Nanobody designs against a bacterial DNA polymerase beta

The target is a bacterial DNA polymerase beta, possibly a single domain of it: MTEKVLDSIVQQIIGRILSVVKPTQVLLFGSAARGNMGANSDIDLLVVVPNGVHRRRTTQNIYRNMLGVGFAADIVVVTEDDIESYRNVESSVIHPALTEGRIVYAA

Its site spans helices, strands and loops, mixing hydrophobic patches with charged side chains. The starting nanobody, and first lead, is: EVQLVESGGGLVQAGESLRLSCAASGSLEDYDRIGWYRQPPGKQREGVAAIALDDGIGYAESVKGRFAISKANAKNTVYLQMNSLRPEDTAVYYCKVLIDFFMYWGQGTQVTVSS

The predicted pose of the binder on its target:
């Protein structure tokens, strides 16, 4: 998979996310962030939303809107409070998303 | 914490079927996503099938119509039914769950499909 194909897939997924919620930013992390891509490679996205957004319902709505696209994409929805609480918890995905991830959308 | 153990792998001939199981040590009732992934020899890991929170199901194009993902919440177990197996399906198969801010992976189970 070329960098151009990765960018196209990620932009399509971002469009699906934006139809559900207005995040403050979205970070790409994991193997895709490190440039290692096949056609069905892991795409890991951290979707940062404002406090007060219902995290679990938003996650459900995003995945419902993702059918047929990005089946290999893991979407983790976090509030800004979640980031503050978990940024230093190394077992959470928030930590590597903040230390190794790259911003692919910013409001 | 959730520990995941895959089972059901083995050596089969092309055209045969296998059913993989992924047993979780804890509750999967609040998972955001459960998926099966595979790593073919010498290649990067790739997605195979996934179930989301609302039971929406997705498959890789290469396995549509041949593989079926399912879950049994009462058993905290996810299954992958693999029919019409082909040599290119040879891989280590992993299950993964996403719960809140945590990803949990199994150790993997080998599937080898001989021609």
């Amino acid at each position: 998979m070329t960098e151009k194909v990765l960018d196209s897939i990620v932009q399509q997924i971002i469009g699906r996310i934006l139809s559900v919620v207005k995040p403050t930013q979205v970070l790409l992390f994991g193997s895709a962030a490190r440039g290692n891509m096949g056609a069905n490679s892991d795409i890991d996205l951290l979707v940062v939303v404002p406090n007060g957004v219902h995290r679990r319902r938003t996650t459900q709505n995003i995945y419902r809107n993702m059918l047929g696209v990005g089946f290999a994409a893991d979407i983790v929805v976090v509030t800004e409070d979640d980031i503050e609480s978990y940024r230093n918890v190394e077992s959470s995905v928030i930590h590597p998303a903040l230390t190794e991830g790259r911003i692919v959308y910013a409001a | 914490e959730v520990q995941l153990v895959e089972s059901g792998g083995g050596l089969v001939q092309a055209g045969e079927s296998l059913r993989l199981s992924c047993a979780a040590s804890g509750s999967l009732e609040d998972y955001d996503r459960i998926g099966w992934y595979r790593q073919p020899p010498g290649k990067q890991r790739e997605g195979v099938a996934a179930i989301a929170l609302d039971d929406g199901i997705g498959y890789a194009e290469s396995v549509k119509g041949r593989f079926a993902i399912s879950k049994a919440n009462a058993k905290n177990t996810v299954y992958l039914q693999m029919n019409s197996l082909r040599p290119e399906d040879t891989a280590v198969y992993y299950c993964k769950v996403l719960i809140d801010f945590f990803m949990y992976w199994g150790q993997g189970t080998q599937v080898t499909v001989s021609s």

Numbering is sequential along each chain and follows no antibody scheme. On the target, a helix presents Arg55, Arg56, Tyr63 and Arg64, a strand carries Asp74, and loops supply Phe71 and Ser91. All structures and binding effects here are computed, not measured.

1. Aspartate 32 to alanine, aspartate 100 to glutamate and phenylalanine 102 to isoleucine together weaken predicted binding. Glu100 keeps the salt bridge to target Arg55, but Ala32 leaves target Thr59, and Ile102 only grazes target Ser91 and Ser92. Reduced packing is a plausible cause.

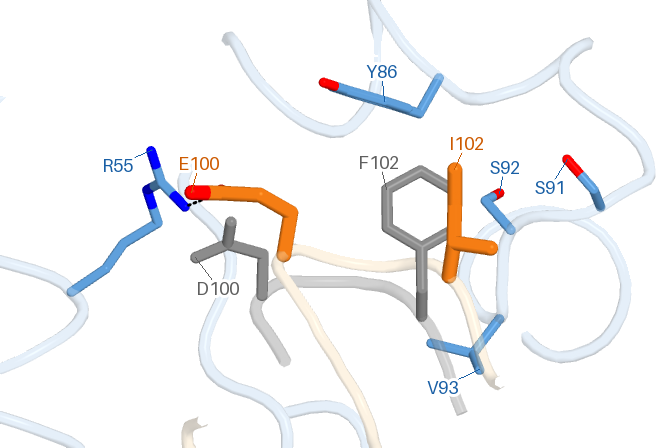
Phenylalanine 102 to isoleucine and aspartate 100 to glutamate, old side chains gray and new orange, with target residues including Arg55, Ser91 and Ser92 in blue. Throughout, dashed lines are the polar contacts of just the one model drawn; the text counts only contacts that most of the models share.

2. Arginine 33 to phenylalanine leaves predicted binding about the same. The ring still meets target Tyr63 but gives up the salt bridge to Asp74 and hydrogen bonds to the target backbone. The pose shifts, and new contacts from binder Asp32 may compensate. The starting design stays the lead.

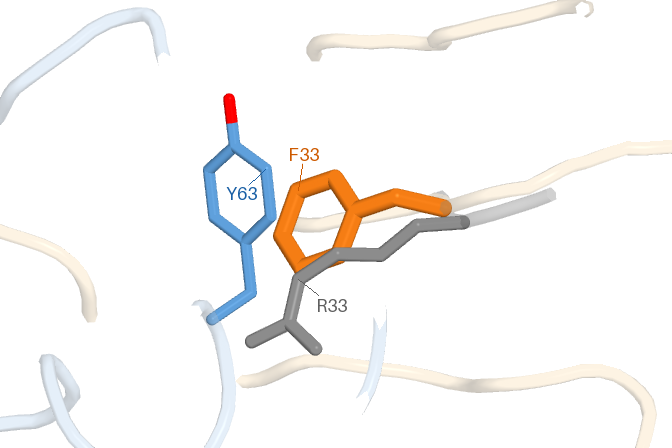
Arginine 33 to phenylalanine beside target Tyr63, with the old binder laid onto the new pose.

3. Phenylalanine 101 to isoleucine is neutral in the calculation and is not kept. It trades target Val78, Asp82 and Ile94 for Val76 and Ser92, retaining the backbone hydrogen bond to Val93. A smaller hydrophobic residue apparently serves here too.

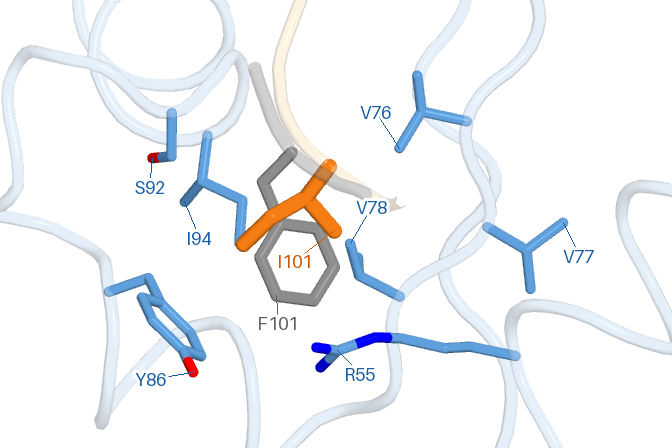
Phenylalanine 101 to isoleucine among target Arg55, Val76, Val78 and Tyr86.

4. Arginine 33 to isoleucine, leucine 53 to valine and lysine 96 to serine give a large predicted loss. No reliable pose emerges, so the new contacts are unknown. Arg33 and Lys96 both paired with target Asp74, and removing them together may leave that charge unsatisfied.

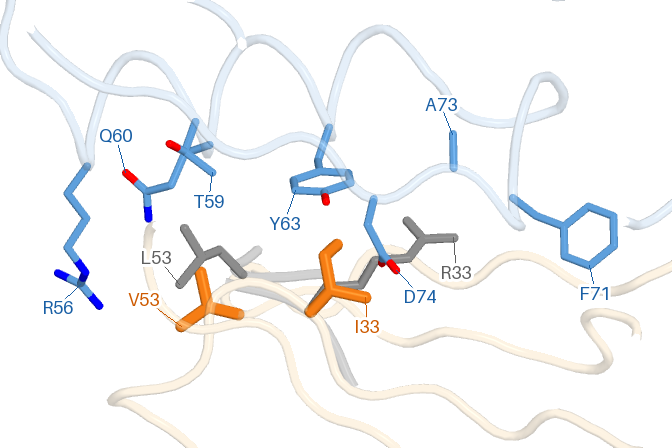
Arginine 33 to isoleucine and leucine 53 to valine, laid onto the earlier pose near target Gln60, Tyr63 and Asp74.

5. Isoleucine 57 to leucine, glycine 58 to phenylalanine and phenylalanine 102 to histidine are favored by the calculation. Phe58 lays a ring against target Tyr63 and Gly70, where glycine offered no side chain. His102 keeps the old packing and adds a hydrogen bond to target Ser91, while Leu57 makes no lasting contact. Their contributions cannot be separated, and all three pass into the current lead.

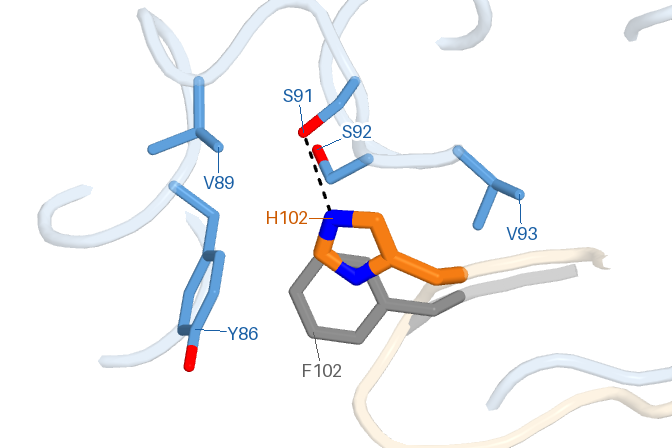
Phenylalanine 102 to histidine near target Ser91 and Ser92.

6. With leucine 53 to isoleucine, computed binding goes up, and the mutation is kept. Both isomers touch target Arg56, Thr59 and Gln60, so their own contacts do not explain the gain. The binder may sit better on the helix, since its Asp32 now meets target Thr59 and its Phe58 reaches target Leu67.

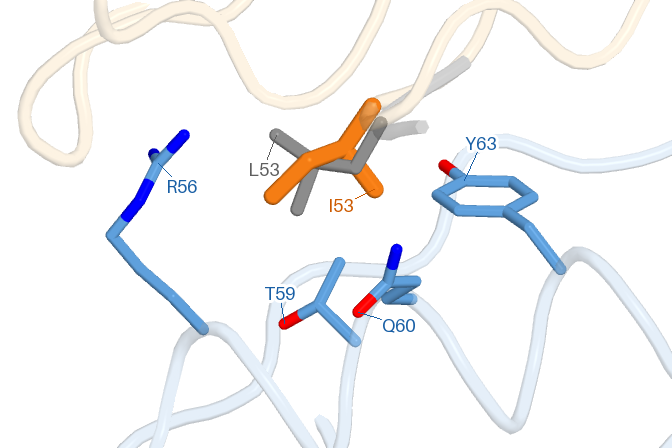
Leucine 53 to isoleucine beside target Arg56, Thr59 and Gln60.

7. Arginine 33 to lysine makes no clear difference to predicted binding and is not adopted. Lysine preserves the salt bridge to target Asp74 and the hydrogen bonds to the Phe71 and Ala73 backbone, as suits another long, positive side chain.

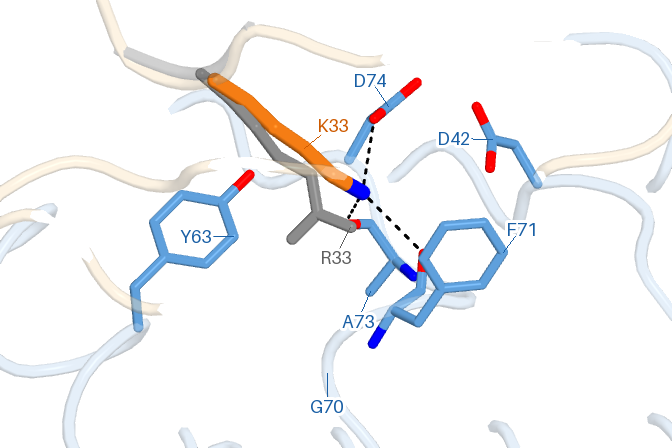
Arginine 33 to lysine with target Tyr63, Phe71, Ala73 and Asp74.

8. Arginine 33 to glutamine, phenylalanine 58 to isoleucine and leucine 98 to arginine are strongly disfavored by the calculation. Gln33 loses the salt bridge to target Asp74, and Ile58 loses target Met66 and Leu67. Arg98 pairs with Asp74 but lies close to target Arg55, so repulsion may compound the thinner packing.

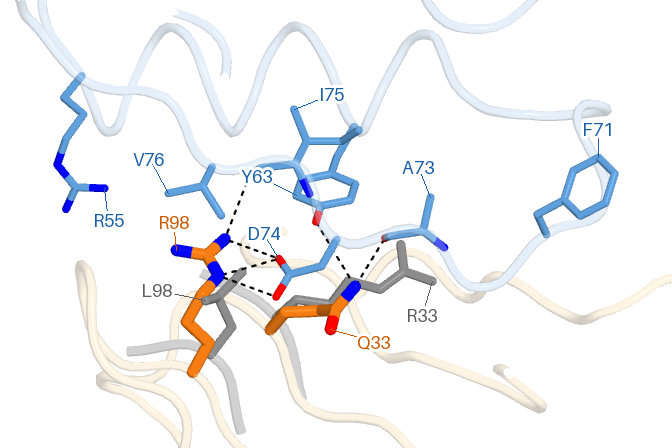
Arginine 33 to glutamine and leucine 98 to arginine near target Arg55, Asp74 and Val76.

9. Tyrosine 59 to methionine is computed to be unfavorable. Tyrosine only brushes target Gly70 and Phe71, and methionine finds no regular partner. The effect may be indirect, as binder Ala50 and Phe58 lose packing against target Phe71 and Leu67, respectively.

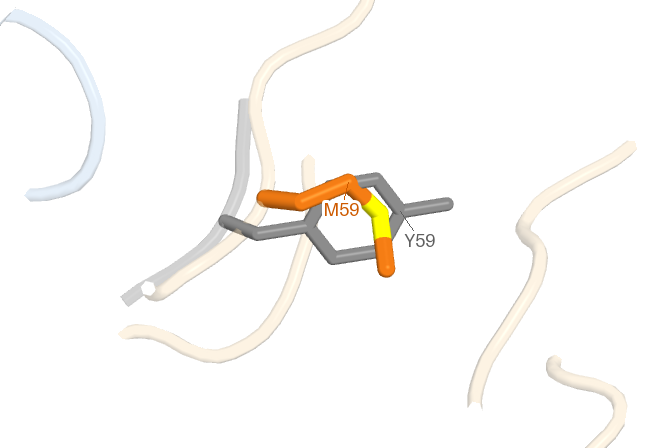
Tyrosine 59 to methionine, with no target residue close enough to draw.

10. Arginine 33 to valine lowers computed binding. Valine keeps only target Tyr63, the pose shifts, and binder Tyr37 leaves target Asp42 and Phe71. Since phenylalanine is tolerated here, short reach may matter alongside the missing charge.

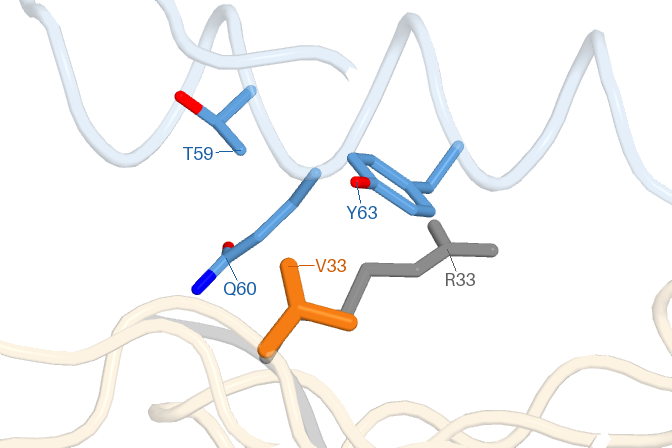
Arginine 33 to valine near target Thr59, Gln60 and Tyr63, with the old binder laid onto the new pose.

11. Aspartate 30 to glycine, aspartate 32 to proline and tyrosine 59 to tryptophan make predicted binding much weaker. None of the new residues holds a contact. Asp32's salt bridges to target Arg55 and Arg56 vanish, as does Asp30's backbone hydrogen bond to Arg56. Glycine and proline may also reshape CDR1.

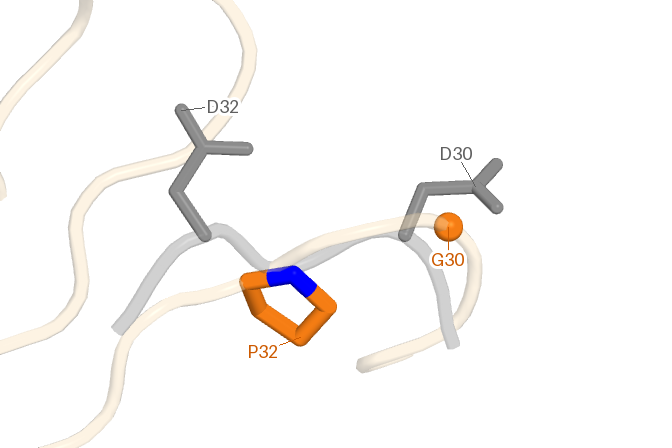
Aspartate 32 to proline and aspartate 30 to glycine, with the old binder laid onto the new pose and no target residue close enough to draw.

12. Phenylalanine 101 to tryptophan brings a predicted loss. Its target partners are unchanged, but binder Ile53 loses target Arg56, and binder Asp54 loses its salt bridge to target Arg64. Accommodating the larger ring may loosen CDR2.

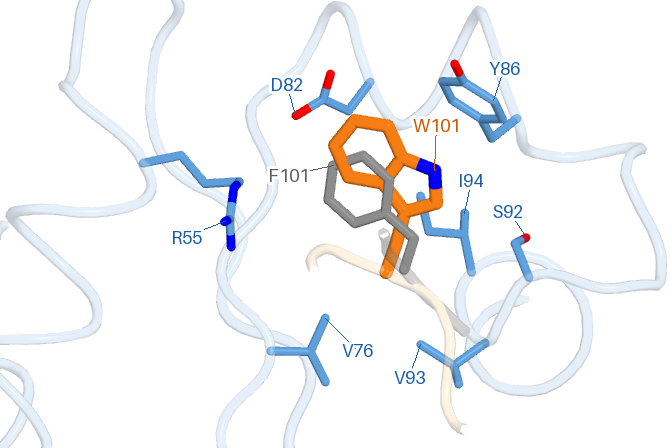
Phenylalanine 101 to tryptophan among target Arg55, Asp82, Tyr86 and Ile94.

13. Histidine 102 to glycine is disfavored by the calculation. The hydrogen bond to target Ser91 and the close fit against Ser91 and Ser92 disappear, suggesting that the polar ring helps hold this loop.

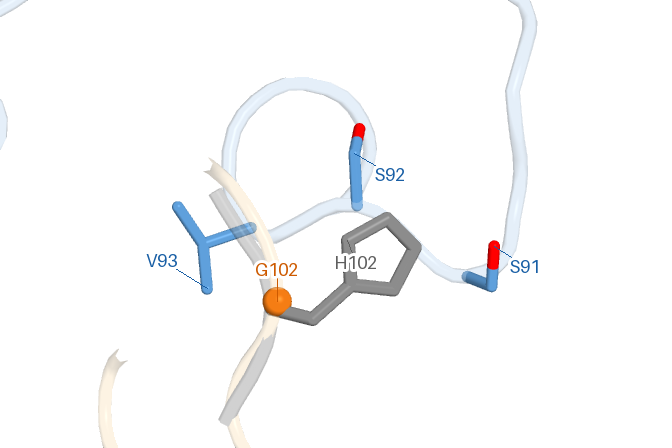
Histidine 102 to glycine beside target Ser91, Ser92 and Val93.

14. With histidine 102 to alanine, computed binding goes down sharply. The same hydrogen bond is lost, and binder Asp32, Tyr37 and Phe58 also shed packing. The local contacts do not explain why alanine fares worse than glycine.

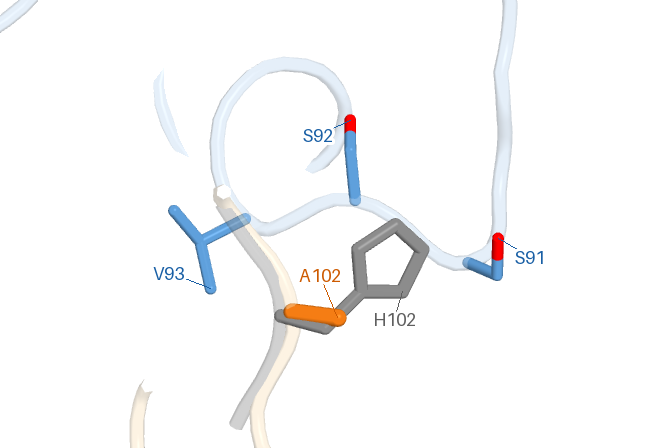
Histidine 102 to alanine beside target Ser91, Ser92 and Val93.

15. Glycine 56 to isoleucine gives a predicted gain and joins the current lead. Glycine had no persistent contact, whereas isoleucine rests against target Tyr63, Arg64 and Leu67. It probably extends the hydrophobic cover that binder Phe58 gives this patch.

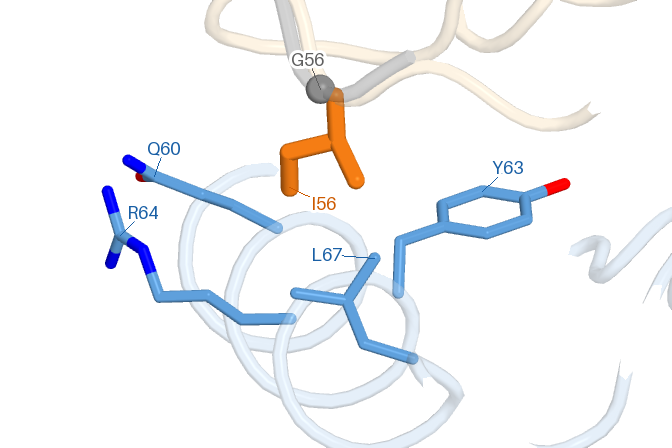
Glycine 56 to isoleucine with target Tyr63, Arg64 and Leu67.

16. Aspartate 32 to arginine, arginine 33 to methionine and aspartate 54 to arginine are computed to be highly unfavorable. Salt bridges give way to like charges, with Arg32 near target Arg55 and Arg54 near target Arg64, while Met33 cannot pair with target Asp74. Charge mismatch is the likely cause, though no mutation is isolated.

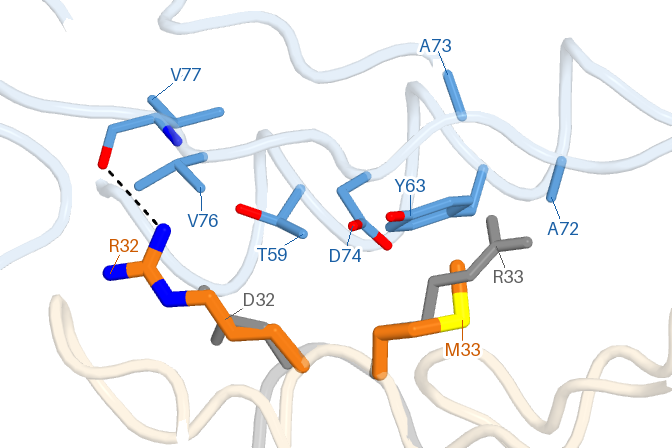
Aspartate 32 to arginine and arginine 33 to methionine near target Tyr63, Asp74 and Val77.

17. Alanine 50 to leucine, isoleucine 56 to leucine and lysine 96 to glutamine weaken predicted binding. Leu50 adds contact with target Tyr63, but Leu56 misses target Leu67 and Gln96 forfeits the salt bridge to target Asp74. These losses seem to outweigh the added packing.

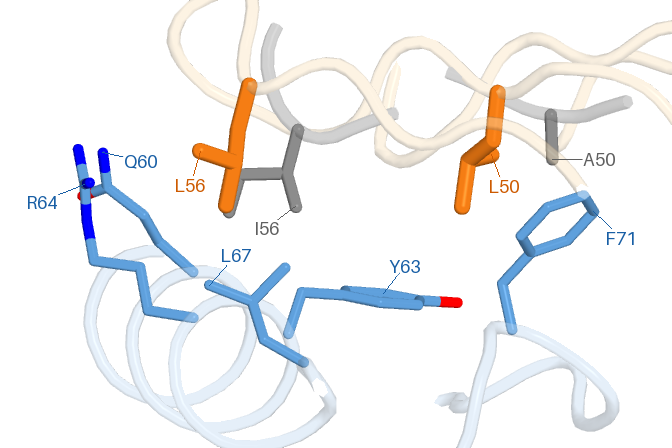
Isoleucine 56 to leucine and alanine 50 to leucine near target Tyr63, Leu67 and Phe71.

18. Methionine 103 to alanine leaves computed binding essentially level and is not kept. Packing against target Asp74 and Val93 fades, perhaps offset by new polar contacts, including a salt bridge from binder Lys96 to target Asp44.

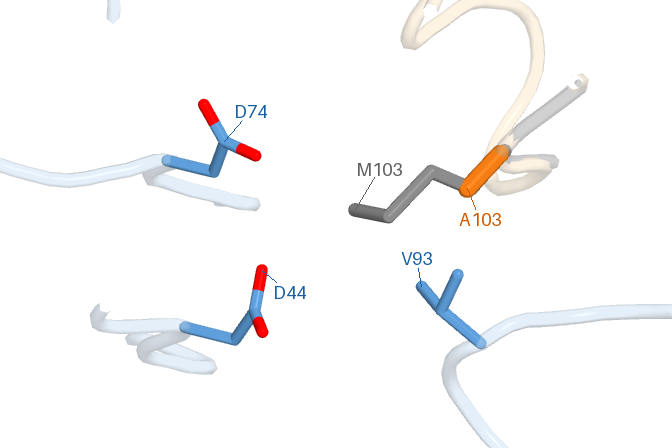
Methionine 103 to alanine with target Asp44, Asp74 and Val93.

Design 15 is the best overall, with a confidently modelled interface and much stronger predicted binding than the start. It carries Ile53, Ile56, Leu57, Phe58 and His102: EVQLVESGGGLVQAGESLRLSCAASGSLEDYDRIGWYRQPPGKQREGVAAIAIDDILFYAESVKGRFAISKANAKNTVYLQMNSLRPEDTAVYYCKVLIDFHMYWGQGTQVTVSS

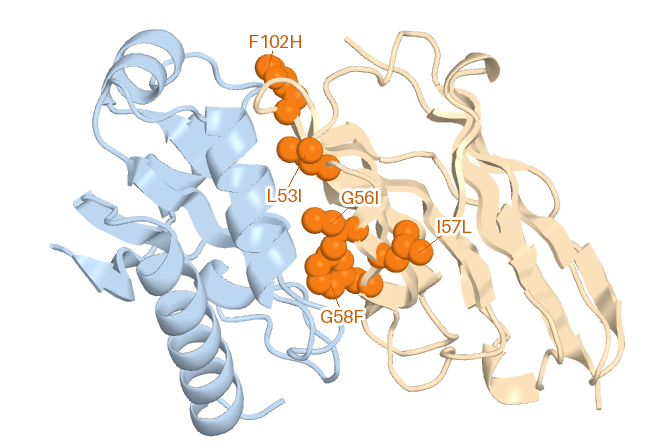
The final complex, with the target pale blue, the binder pale orange and side chains that differ from the start as orange spheres.

The predictions favor hydrophobic cover from CDR2, with binder Ile56 and Phe58 over target Tyr63 and Leu67, and binder Ile53 against target Thr59 and Gln60. In CDR3, they favor histidine at 102 for the target's Ser91 loop, and phenylalanine or isoleucine at 101 beside target Tyr86.

They also favor matched charges: acidic binder residues at 32 and 54 facing the target's helical arginines, and basic ones at 33 and 96 facing target Asp74. The evidence for 32, 54 and 96 comes only from combined mutations, and position 33 also accepts phenylalanine in a shifted pose. On the binder, the calculation argues against valine at 33, methionine at 59, tryptophan at 101, tiny residues at 102 and, less certainly, positive charges next to target Arg55 or Arg64.